How a nanobody's side chains meet a patch of strands on the thioesterase YigI

The binder, a nanobody, covers a face of the target built mostly from neighboring strands. Acidic and basic side chains sit close together here, around a few small or greasy residues, so a binder must match charges in some places and fill hydrophobic space in others. The target is the medium/long-chain acyl-CoA thioesterase YigI from Pseudomonadota, an enzyme that cleaves fatty acyl groups from coenzyme A. Every structure and outcome here is computed, not measured: none of these binders has been made or tested, and all binding effects are predictions.

Target sequence: MFDPIKRARDSYARQNFLRFLGTELESLEPGRCTITLAIRPELTQQHGFAHAGVITTLADTAAGYAAYSTMPENASVLTVEFKVNLIKPAMGQALRAEANTIKAGRTLSVVEANVFAIDGGNEALAARMQATMMCLAGKADDPSISQRQETERKN

Starting binder sequence: QVQLVESGGGLVQAGGSLRLSCAASGYSISGYGLGWFRQAPGKEREGVAAMIGISGYPLYADSVKGRFTISRDKGKNTVYLQMDSLKPEDTATYYCAARRFSRSLGGFDQWGQGTQVTVSS

In silico complex, binder last:
């Protein structure tokens, strides 16, 4: 049976960049995704705040998997565009990105995400993103499935 | 529905130790983010320690780093706060708190009744 949540978790597990960053997938539900990250020195900019690129990556990833969890079988997800506002310096020990799908269209999904900086349990909003995600129908996320689909279609 | 019950508070001399326990019922703590907060008279409640993510990575306020340790025991469905090298400034009511991973609303929304910790000079 097709399980879009399991598919999205499997896709998350294949992402080398997320493994490099050290993210954790805290929760994934239809249309919603929460990702956390412990802030290491390698992820900070010259003044000790989490780098804007790291914050943006978390928001984009959470938004992508929030949308992907609503997409049909044999689909993959692609970020089309986003706007992110960096509201406060991300000083703290960890980040949490929370994404919620505003509209899950057939081809395009509109998703919002917030990123919080966390210090000892206290939280502050560090960034807010709105993103557009595209559903690529007929393109499986797992490369081994995509290769098999391509082979079957040609033969 | 979560019920959280703190215990282990009391009166202690400066430099001493206490271990707070928070027993959870009505759910498995593995589905929740857990934290300890405190509130001294006339002050706002502040975060002391928390666990983030599924792994339970520990976070601490600067004022308690190196002295306090948060932990959990899934088998006993309990979260702990080990407080060492206590100072009079640590005097407060301590609260256990939980945040459900599923349907997260961005903050802790389940709270215990609190346990008093008093550190005398």
């Amino acid at each position: 049976m097709f399980d879009p949540i399991k598919r999205a978790r499997d896709s998350y597990a294949r992402q080398n960049f997320l493994r490099f960053l050290g993210t954790e997938l805290e929760s994934l539900e239809p249309g919603r995704c929460t990702i956390t990250l412990a802030i290491r020195p390698e992820l900070t900019q010259q003044h000790g705040f989490a780098h804007a690129g790291v914050i943006t990556t978390l928001a984009d990833t959470a938004a992508g998997y929030a949308a992907y969890s609503t997409m049909p079988e044999n689909a993959s997800v692609l970020t089309v565009e986003f706007k992110v506002n960096l509201i406060k310096p991300a000083m703290g020990q960890a980040l949490r990105a929370e994404a919620n799908t505003i509209k899950a269209g057939r081809t395009l999904s509109v998703v919002e995400a917030n990123v919080f900086a966390i210090d000892g349990g206290n939280e502050a909003l560090a960034a807010r993103m709105q993103a557009t995600m595209m559903c690529l129908a007929g393109k499986a996320d797992d490369p081994s499935i995509s290769q098999r689909q391509e082979t079957e279609r040609k033969n | 529905q979560v019920q959280l019950v703190e215990s282990g508070g009391g009166l202690v001399q400066a430099g001493g130790s206490l271990r707070l326990s928070c027993a959870a019922s009505g759910y498995s703590i593995s589905g929740y983010g857990l934290g300890w907060f405190r509130q001294a008279p006339g002050k706002e409640r502040e975060g002391v320690a928390a666990m983030i993510g599924i792994s339970g990575y520990p976070l601490y306020a600067d004022s308690v780093k190196g002295r306090f340790t948060i932990s959990r025991d899934k088998g006993k469905n309990t979260v702990y706060l080990q407080m060492d090298s206590l100072k009079p400034e640590d005097t407060a009511t301590y609260y256990c708190a939980a945040r459900r991973f599923s349907r997260s609303l961005g903050g802790f929304d389940q709270w215990g009744q609190g346990t008093q910790v008093t550190v005398s000079s």

Residues are numbered sequentially along each chain. In the starting design, binder residues I52 and L59 in CDR2 pack on the target's A94 and I118, with I52 also reaching T36 and L59 reaching Q93. Nearby, Y57 packs on A38, I54 packs on E26, and S55 hydrogen-bonds to E24. In CDR3, R99 forms a salt bridge with E26 while lying against R96, F101 packs on E26, and S102, R103 and S104 hydrogen-bond to E29, R32 and E98. Framework residues F37, G47, V48 and Y60 add contacts at the edge. This design is the first baseline.

The first round combines I to R at position 52, Y to R at position 57 and F to L at position 101. If the binder takes on these three mutations, its engagement with the target will likely be severely impaired, so the baseline stays. I52 and Y57 had packed on T36, A94, I118 and A38, and F101 on E26. The model cannot place the new interface with confidence. Charged arginines probably suit the small hydrophobic residues poorly, though the three changes cannot be judged separately.

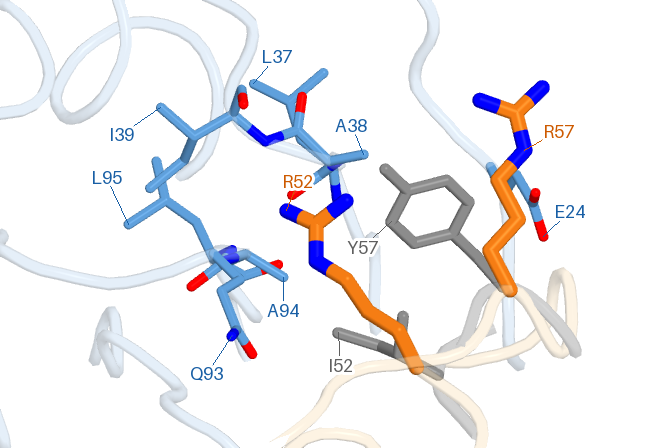
I52R and Y57R in orange over the old side chains in gray, laid onto the earlier pose, with target residues including A38 and A94 in blue. Each close-up shows one of several predicted models, with close polar atoms joined by dashes; some don't hold up in repeat predictions, and the text doesn't count them.

The next round makes one change, L to R at position 59. It seems to diminish predicted affinity by a wide margin, and the baseline is kept. L59 sits in CDR2 against Q93, A94 and I118 of the target. With arginine there, no reliable pose emerges. Because this mutation stands alone, the loss belongs to it, and the likely reason is that a charge replaces a greasy side chain beside A94 and I118.

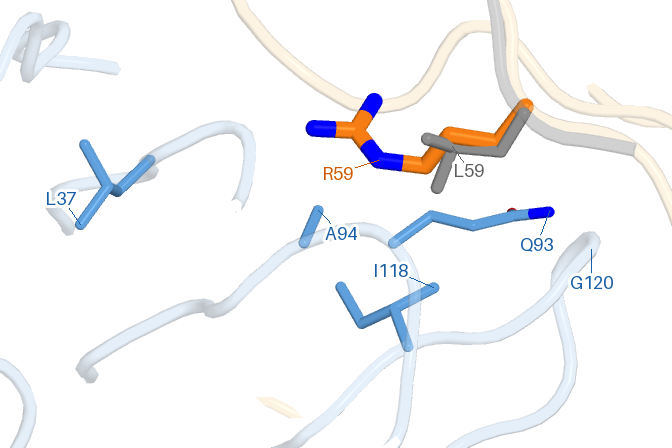
L59R laid onto the earlier pose, near Q93, A94 and I118 of the target.

Now consider S to L at position 55. Should it be adopted, the target is expected to be held more weakly, and the baseline is unchanged. S55 bonds to E24 through both its backbone and its side chain. L55 keeps the backbone bond and packs on E24, but its side chain can't hydrogen-bond. The binder's S104 also loses its bond to E98. A plausible reason is that leucine offers an acidic residue nothing polar in return.

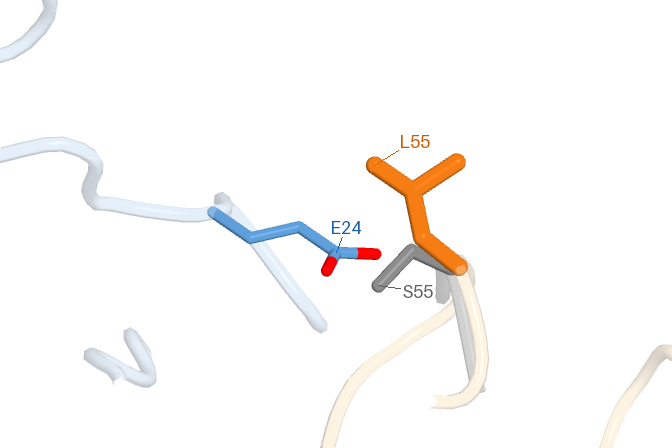
S55L beside E24 of the target.

The following round returns to position 52, this time with I to Y. As long as this mutation is included, the binder is predicted to underperform the baseline, which therefore stands. Y52 still packs on T36, A94 and I118, and it adds packing and a hydrogen bond to R96. In exchange, the binder's R99 no longer packs on R96, and S104 loses its bond to E98. Tyrosine's extra size may disturb the neighboring CDR3 contacts, so a new bond need not mean a net gain.

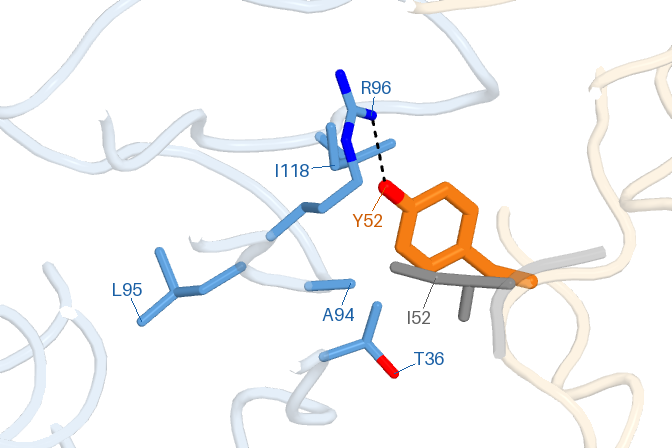
I52Y among T36, A94, R96 and I118 of the target.

Three mutations come together next: S to N at position 55, F to N at position 101 and G to H at position 107. If the binder takes them on, its engagement with the target will likely be badly impaired, and the baseline remains. S55 had bonded to E24, F101 had packed on E26 with a backbone bond to S27, and G107 had only grazed R96 and E123. None of the replacements has a dependable predicted position. Losing the large aromatic ring at 101 may contribute, but the combination hides each mutation's share.

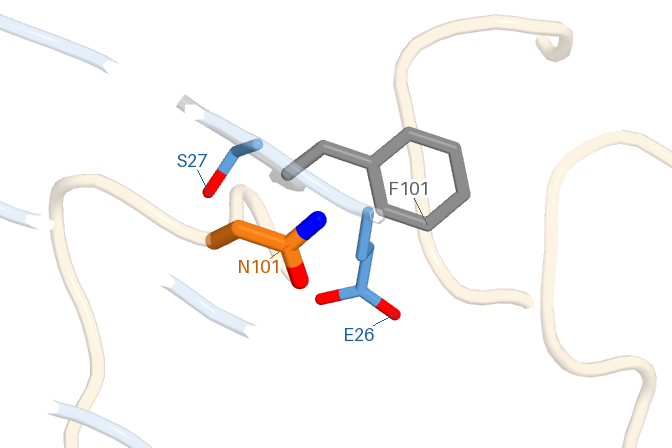
F101N laid onto the earlier pose, near E26 and S27 of the target.

I to Y at position 54 is tried alone. It seems to diminish predicted affinity, so the baseline is retained. I54 packs on E26 and bonds to E24 through its backbone. Y54 keeps both contacts and adds a side-chain bond to the backbone of E26, while the binder's L105 comes to pack on E98. Against this, S102 loses its bond to E29 and S104 its bond to E98. The bulkier side chain may cost more in CDR3 than it earns locally.

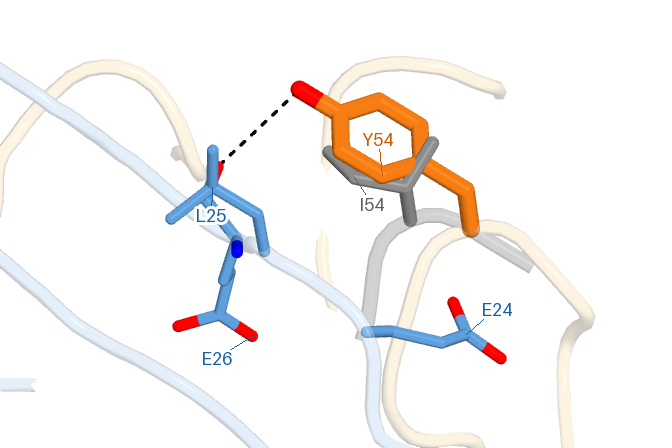
I54Y near E24, L25 and E26 of the target.

In CDR3, the next mutation is S to Y at position 102. Should it be adopted, the target is expected to be held more weakly, and the baseline carries on. S102 hydrogen-bonds to E29; Y102 packs on E29 but no longer bonds to it. The simplest inference is that packing an aromatic ring on an acidic residue does not repay the lost polar contact.

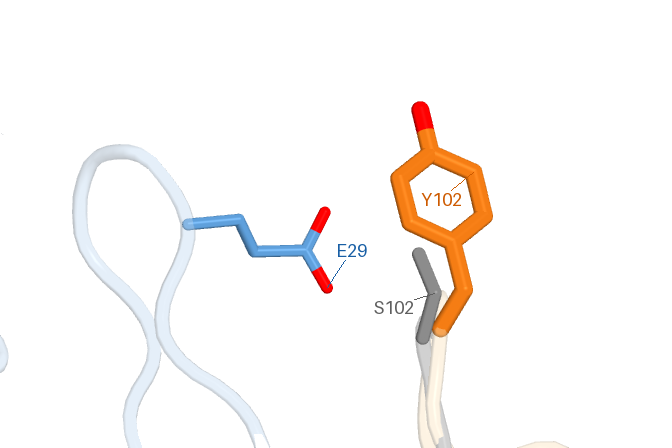
S102Y beside E29 of the target.

Another combination follows: G to L at position 53, S to K at position 55 and S to N at position 104. As long as these are included, the binder is predicted to underperform the baseline by a large margin, so none is kept. G53 had skimmed E24, E26 and T36, S55 had bonded to E24, and S104 had bonded to R32 and E98. The new pose is not trustworthy. Bulk at the glycine position could be a problem, but lysine near E24 is reasonable on charge alone, and this round cannot say how it would fare by itself.

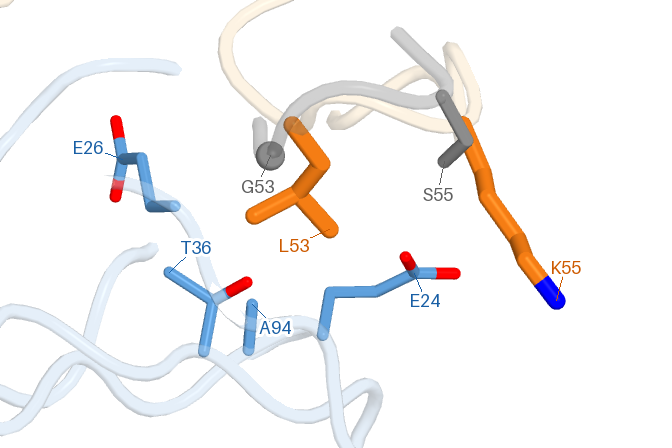
G53L and S55K near E24, E26, T36 and A94 of the target.

R to H at position 99 comes next. If the binder takes on this mutation, its engagement with the target will likely be greatly impaired, and the baseline holds. R99 forms a salt bridge with E26 and packs on R96 despite the like charge. With histidine, the predicted pose is too uncertain to read. Histidine is smaller and mostly uncharged at neutral pH, so it probably makes a poor partner for the glutamate.

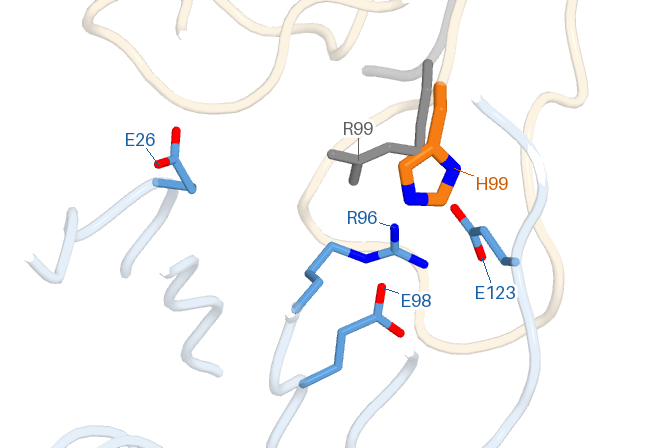
R99H laid over the old arginine, near E26, R96, E98 and E123 of the target.

Position 55 returns with S to R. This mutation seems to enhance predicted affinity, and R55 joins the baseline. The backbone bond to E24 remains, and the side chain now packs on E24 and forms a salt bridge with it. S104 loses its bond to E98, just as it did with L55, so that loss alone does not decide an outcome. Opposite charge is the likely advantage: arginine answers E24 where leucine could not.

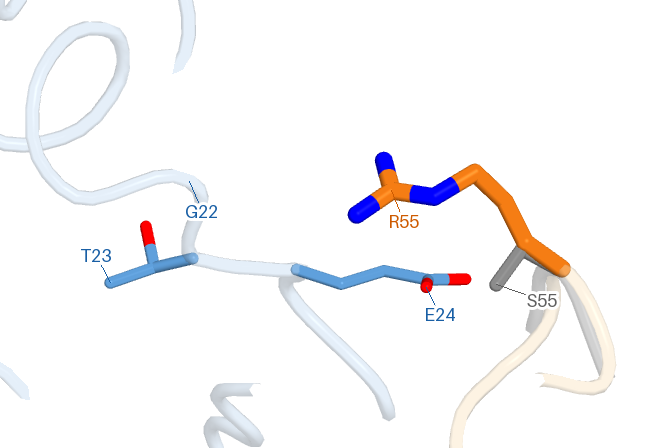
S55R near G22, T23 and E24 of the target.

On this new baseline, three mutations are combined: I to K at position 54, R to Y at position 103 and S to Q at position 104. Should they be adopted, the target is expected to be held far more weakly, so they are dropped. K54 keeps the backbone bond to E24 but loses the packing on E26 and comes near the target's R9, a like charge. Y103 gives up a salt bridge with E29 to pack on R32, E98, A99 and N100. Q104 only grazes E98, where S104 had a backbone bond to R32. F101 and S102 also lose their bonds to S27 and E29. Lysine's repulsion from R9 may contribute, but the mutations are not separated.

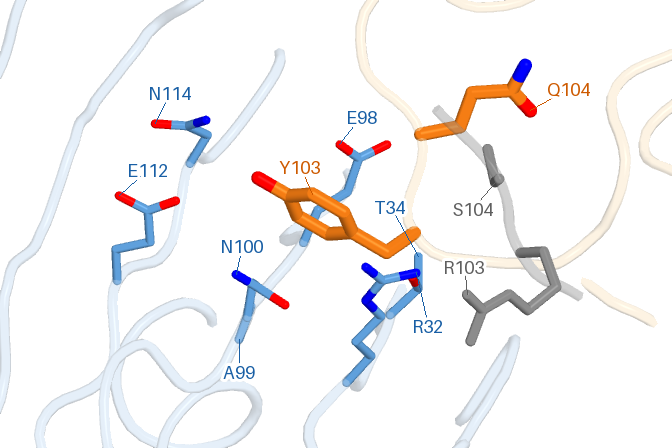
R103Y and S104Q, with the old binder laid onto the new pose, near R32, E98, A99 and N100 of the target.

The next set keeps R to Y at position 103 and S to Q at position 104, but pairs them with L to G at position 105, leaving I54 alone. As long as all three are included, the binder is predicted to outbind the baseline, and they are carried forward. Y103 merely skims R32 and E98, and the salt bridge with E29 is gone. Q104, however, packs on R32 and E98, and its side chain bonds to the backbone of C33 and A99. L105 had no steady contact, and G105 makes only a slight one with E98. New backbone bonds run from G53 to E26, S102 to R32 and G107 to E123, while F101 loses its bond to S27. Glutamine's longer polar side chain may help, but the credit belongs to the set.

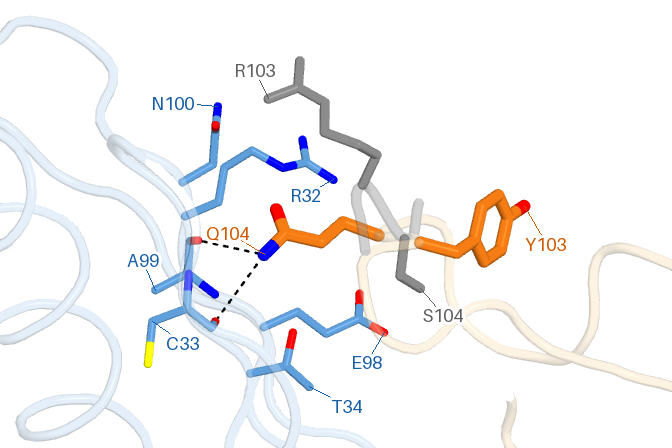
S104Q and R103Y, with the old binder laid onto the new pose, near R32, C33, E98 and A99 of the target.

G to D at position 33, Y to L at position 57 and R to H at position 100 are tried together. If the binder takes them on, its engagement with the target will likely be enhanced, and all three enter the baseline. D33, in CDR1, forms a salt bridge with R96, where G33 had no steady contact. L57 packs on A38 as Y57 did, and H100 just touches R96. R99 now pairs with E123, and F101 gains a backbone bond to T34. I54 shifts its backbone bond from E24 to E26, I52 no longer packs on A94, and G53 loses its bond to E26. The new opposite-charge pair at R96 is an attractive explanation, though not an isolated one.

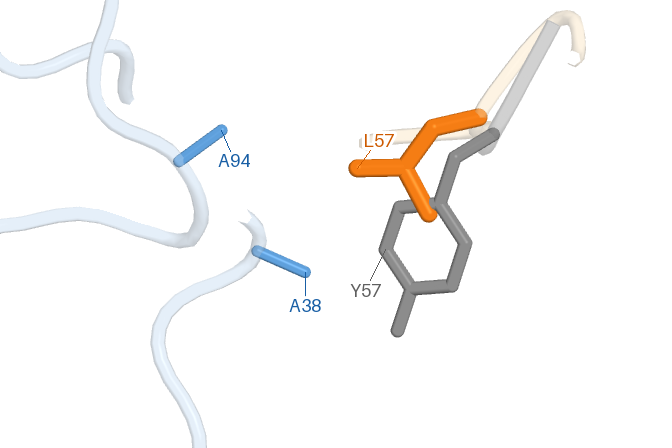
Y57L near A38 and A94 of the target.

From that baseline, L to A at position 57, R to D at position 99 and Y to I at position 103 are combined. Together they seem to diminish predicted affinity severely, so the baseline stays put. L57 had packed on A38, R99 had packed on R96 and paired with E123, and Y103 had bonded to R96 through its backbone. No firm pose replaces these contacts. Aspartate would put a negative charge where arginine had met E123, a likely handicap, but the other two changes may matter as well.

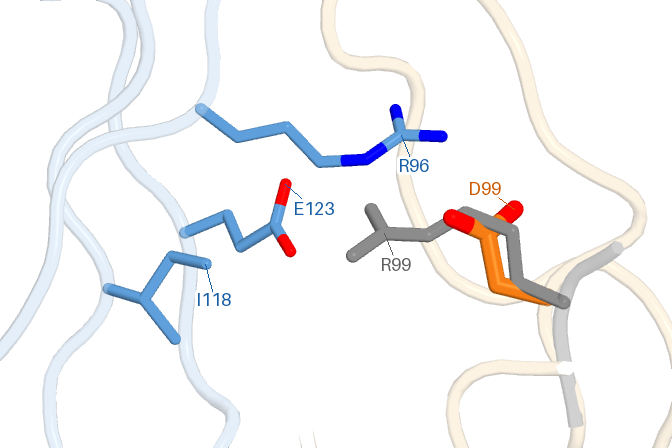
R99D laid onto the earlier pose, near R96, I118 and E123 of the target.

The next three are G to R at position 53, F to P at position 101 and Y to I at position 103. Should they be adopted, the target is expected to be held much more weakly, and the baseline is kept. Yet R53 gains a salt bridge with E24, hydrogen bonds to T36 and the backbone of G22, and packing on E24, E26 and T36. P101 and I103 retain the listed contacts of the residues they replace. Against this, G106 and G107 lose backbone bonds to E98 and E123, and the binder's D62 comes near D119, a like charge. These contacts do not account for so large a drop.

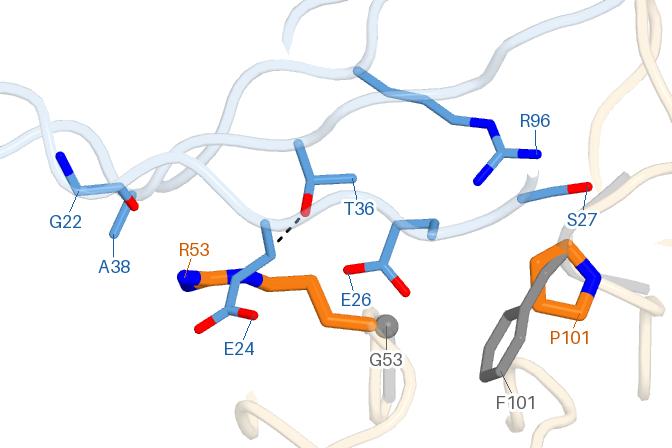
F101P and G53R near G22, E24, E26, T36 and R96 of the target.

R to E at position 99 is then tested alone. As long as it is included, the binder is predicted to underperform the baseline by a large margin, so R99 remains. R99 pairs with E123 and packs on R96. Glutamate leaves no pose worth trusting. It might seem to suit R96, but it reverses the charge facing E123, and that is the probable cost.

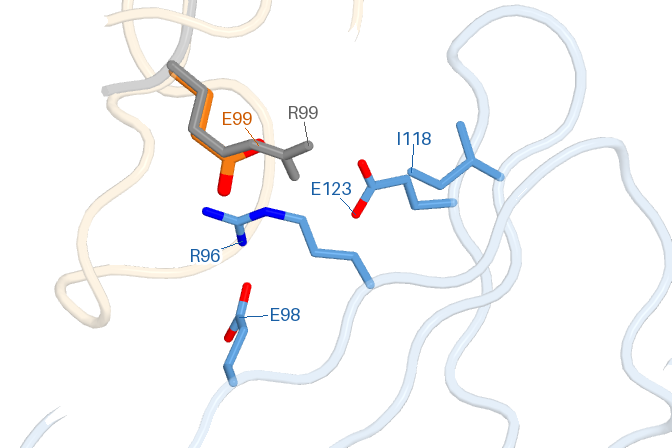
R99E laid onto the earlier pose, near R96, E98, I118 and E123 of the target.

Another round joins D to S at position 33, I to N at position 52 and L to E at position 59. If the binder takes on this set, its engagement with the target will likely be severely impaired, and the baseline is unchanged. D33 had paired with R96, I52 had packed on I118, and L59 on Q93 and I118. The replacements cannot be placed with confidence. Polar or charged side chains probably serve I118 poorly, though the loss of D33 may count too.

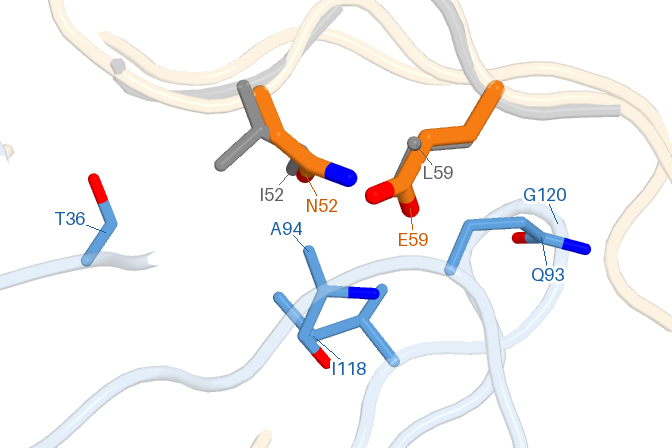
L59E and I52N laid onto the earlier pose, near T36, Q93, A94 and I118 of the target.

The best design overall is therefore the one that gained D33, L57 and H100, on top of R55, Y103, Q104 and G105. It is predicted to bind far better than the starting design, and its modelled interface is confident.

Best binder sequence: QVQLVESGGGLVQAGGSLRLSCAASGYSISGYDLGWFRQAPGKEREGVAAMIGIRGLPLYADSVKGRFTISRDKGKNTVYLQMDSLKPEDTATYYCAARHFSYQGGGFDQWGQGTQVTVSS

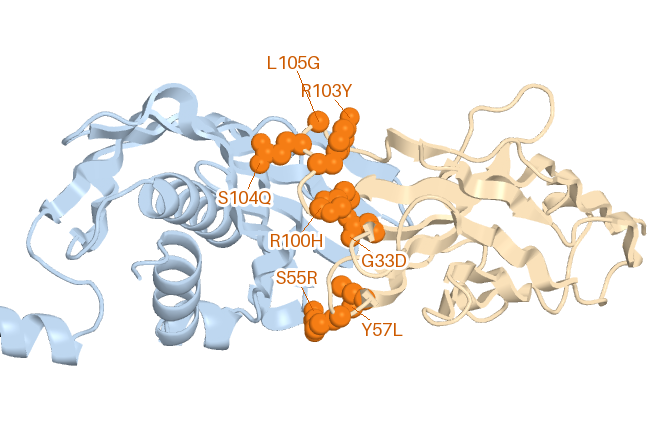
The whole complex, with the target in pale blue, the binder in pale orange and the side chains that differ from the start as orange spheres.

What does this target want from a binder? The predictions favor a hydrophobic side chain at 59, facing Q93 and I118: arginine alone is costly there, and glutamate fails in company. Position 52 favors isoleucine; tyrosine is worse alone, and arginine and asparagine fail within sets. Position 54 also favors isoleucine over tyrosine, with lysine doubtful. At 55, arginine suits E24 better than serine, while leucine does not; lysine and asparagine were never isolated. Position 99 gives the firmest charge lesson: keep arginine near the target's glutamates, since histidine and glutamate each fare far worse alone.

Other lessons are softer. Serine at 102 is favored over tyrosine. Phenylalanine at 101 looks worth keeping, since every set that replaced it did much worse, but no round tested it alone. Aspartate at 33 facing R96, leucine at 57 on A38, and glutamine at 104 near R32 and E98 all belong to improved sets, so their individual value is unproven. Glycine at 53 is a cautious choice, as both sets that enlarged it failed. Above all, avoid placing charge against the hydrophobic patch or like charge against like, and do not count a new contact as a gain until its effect on the neighboring loops is clear.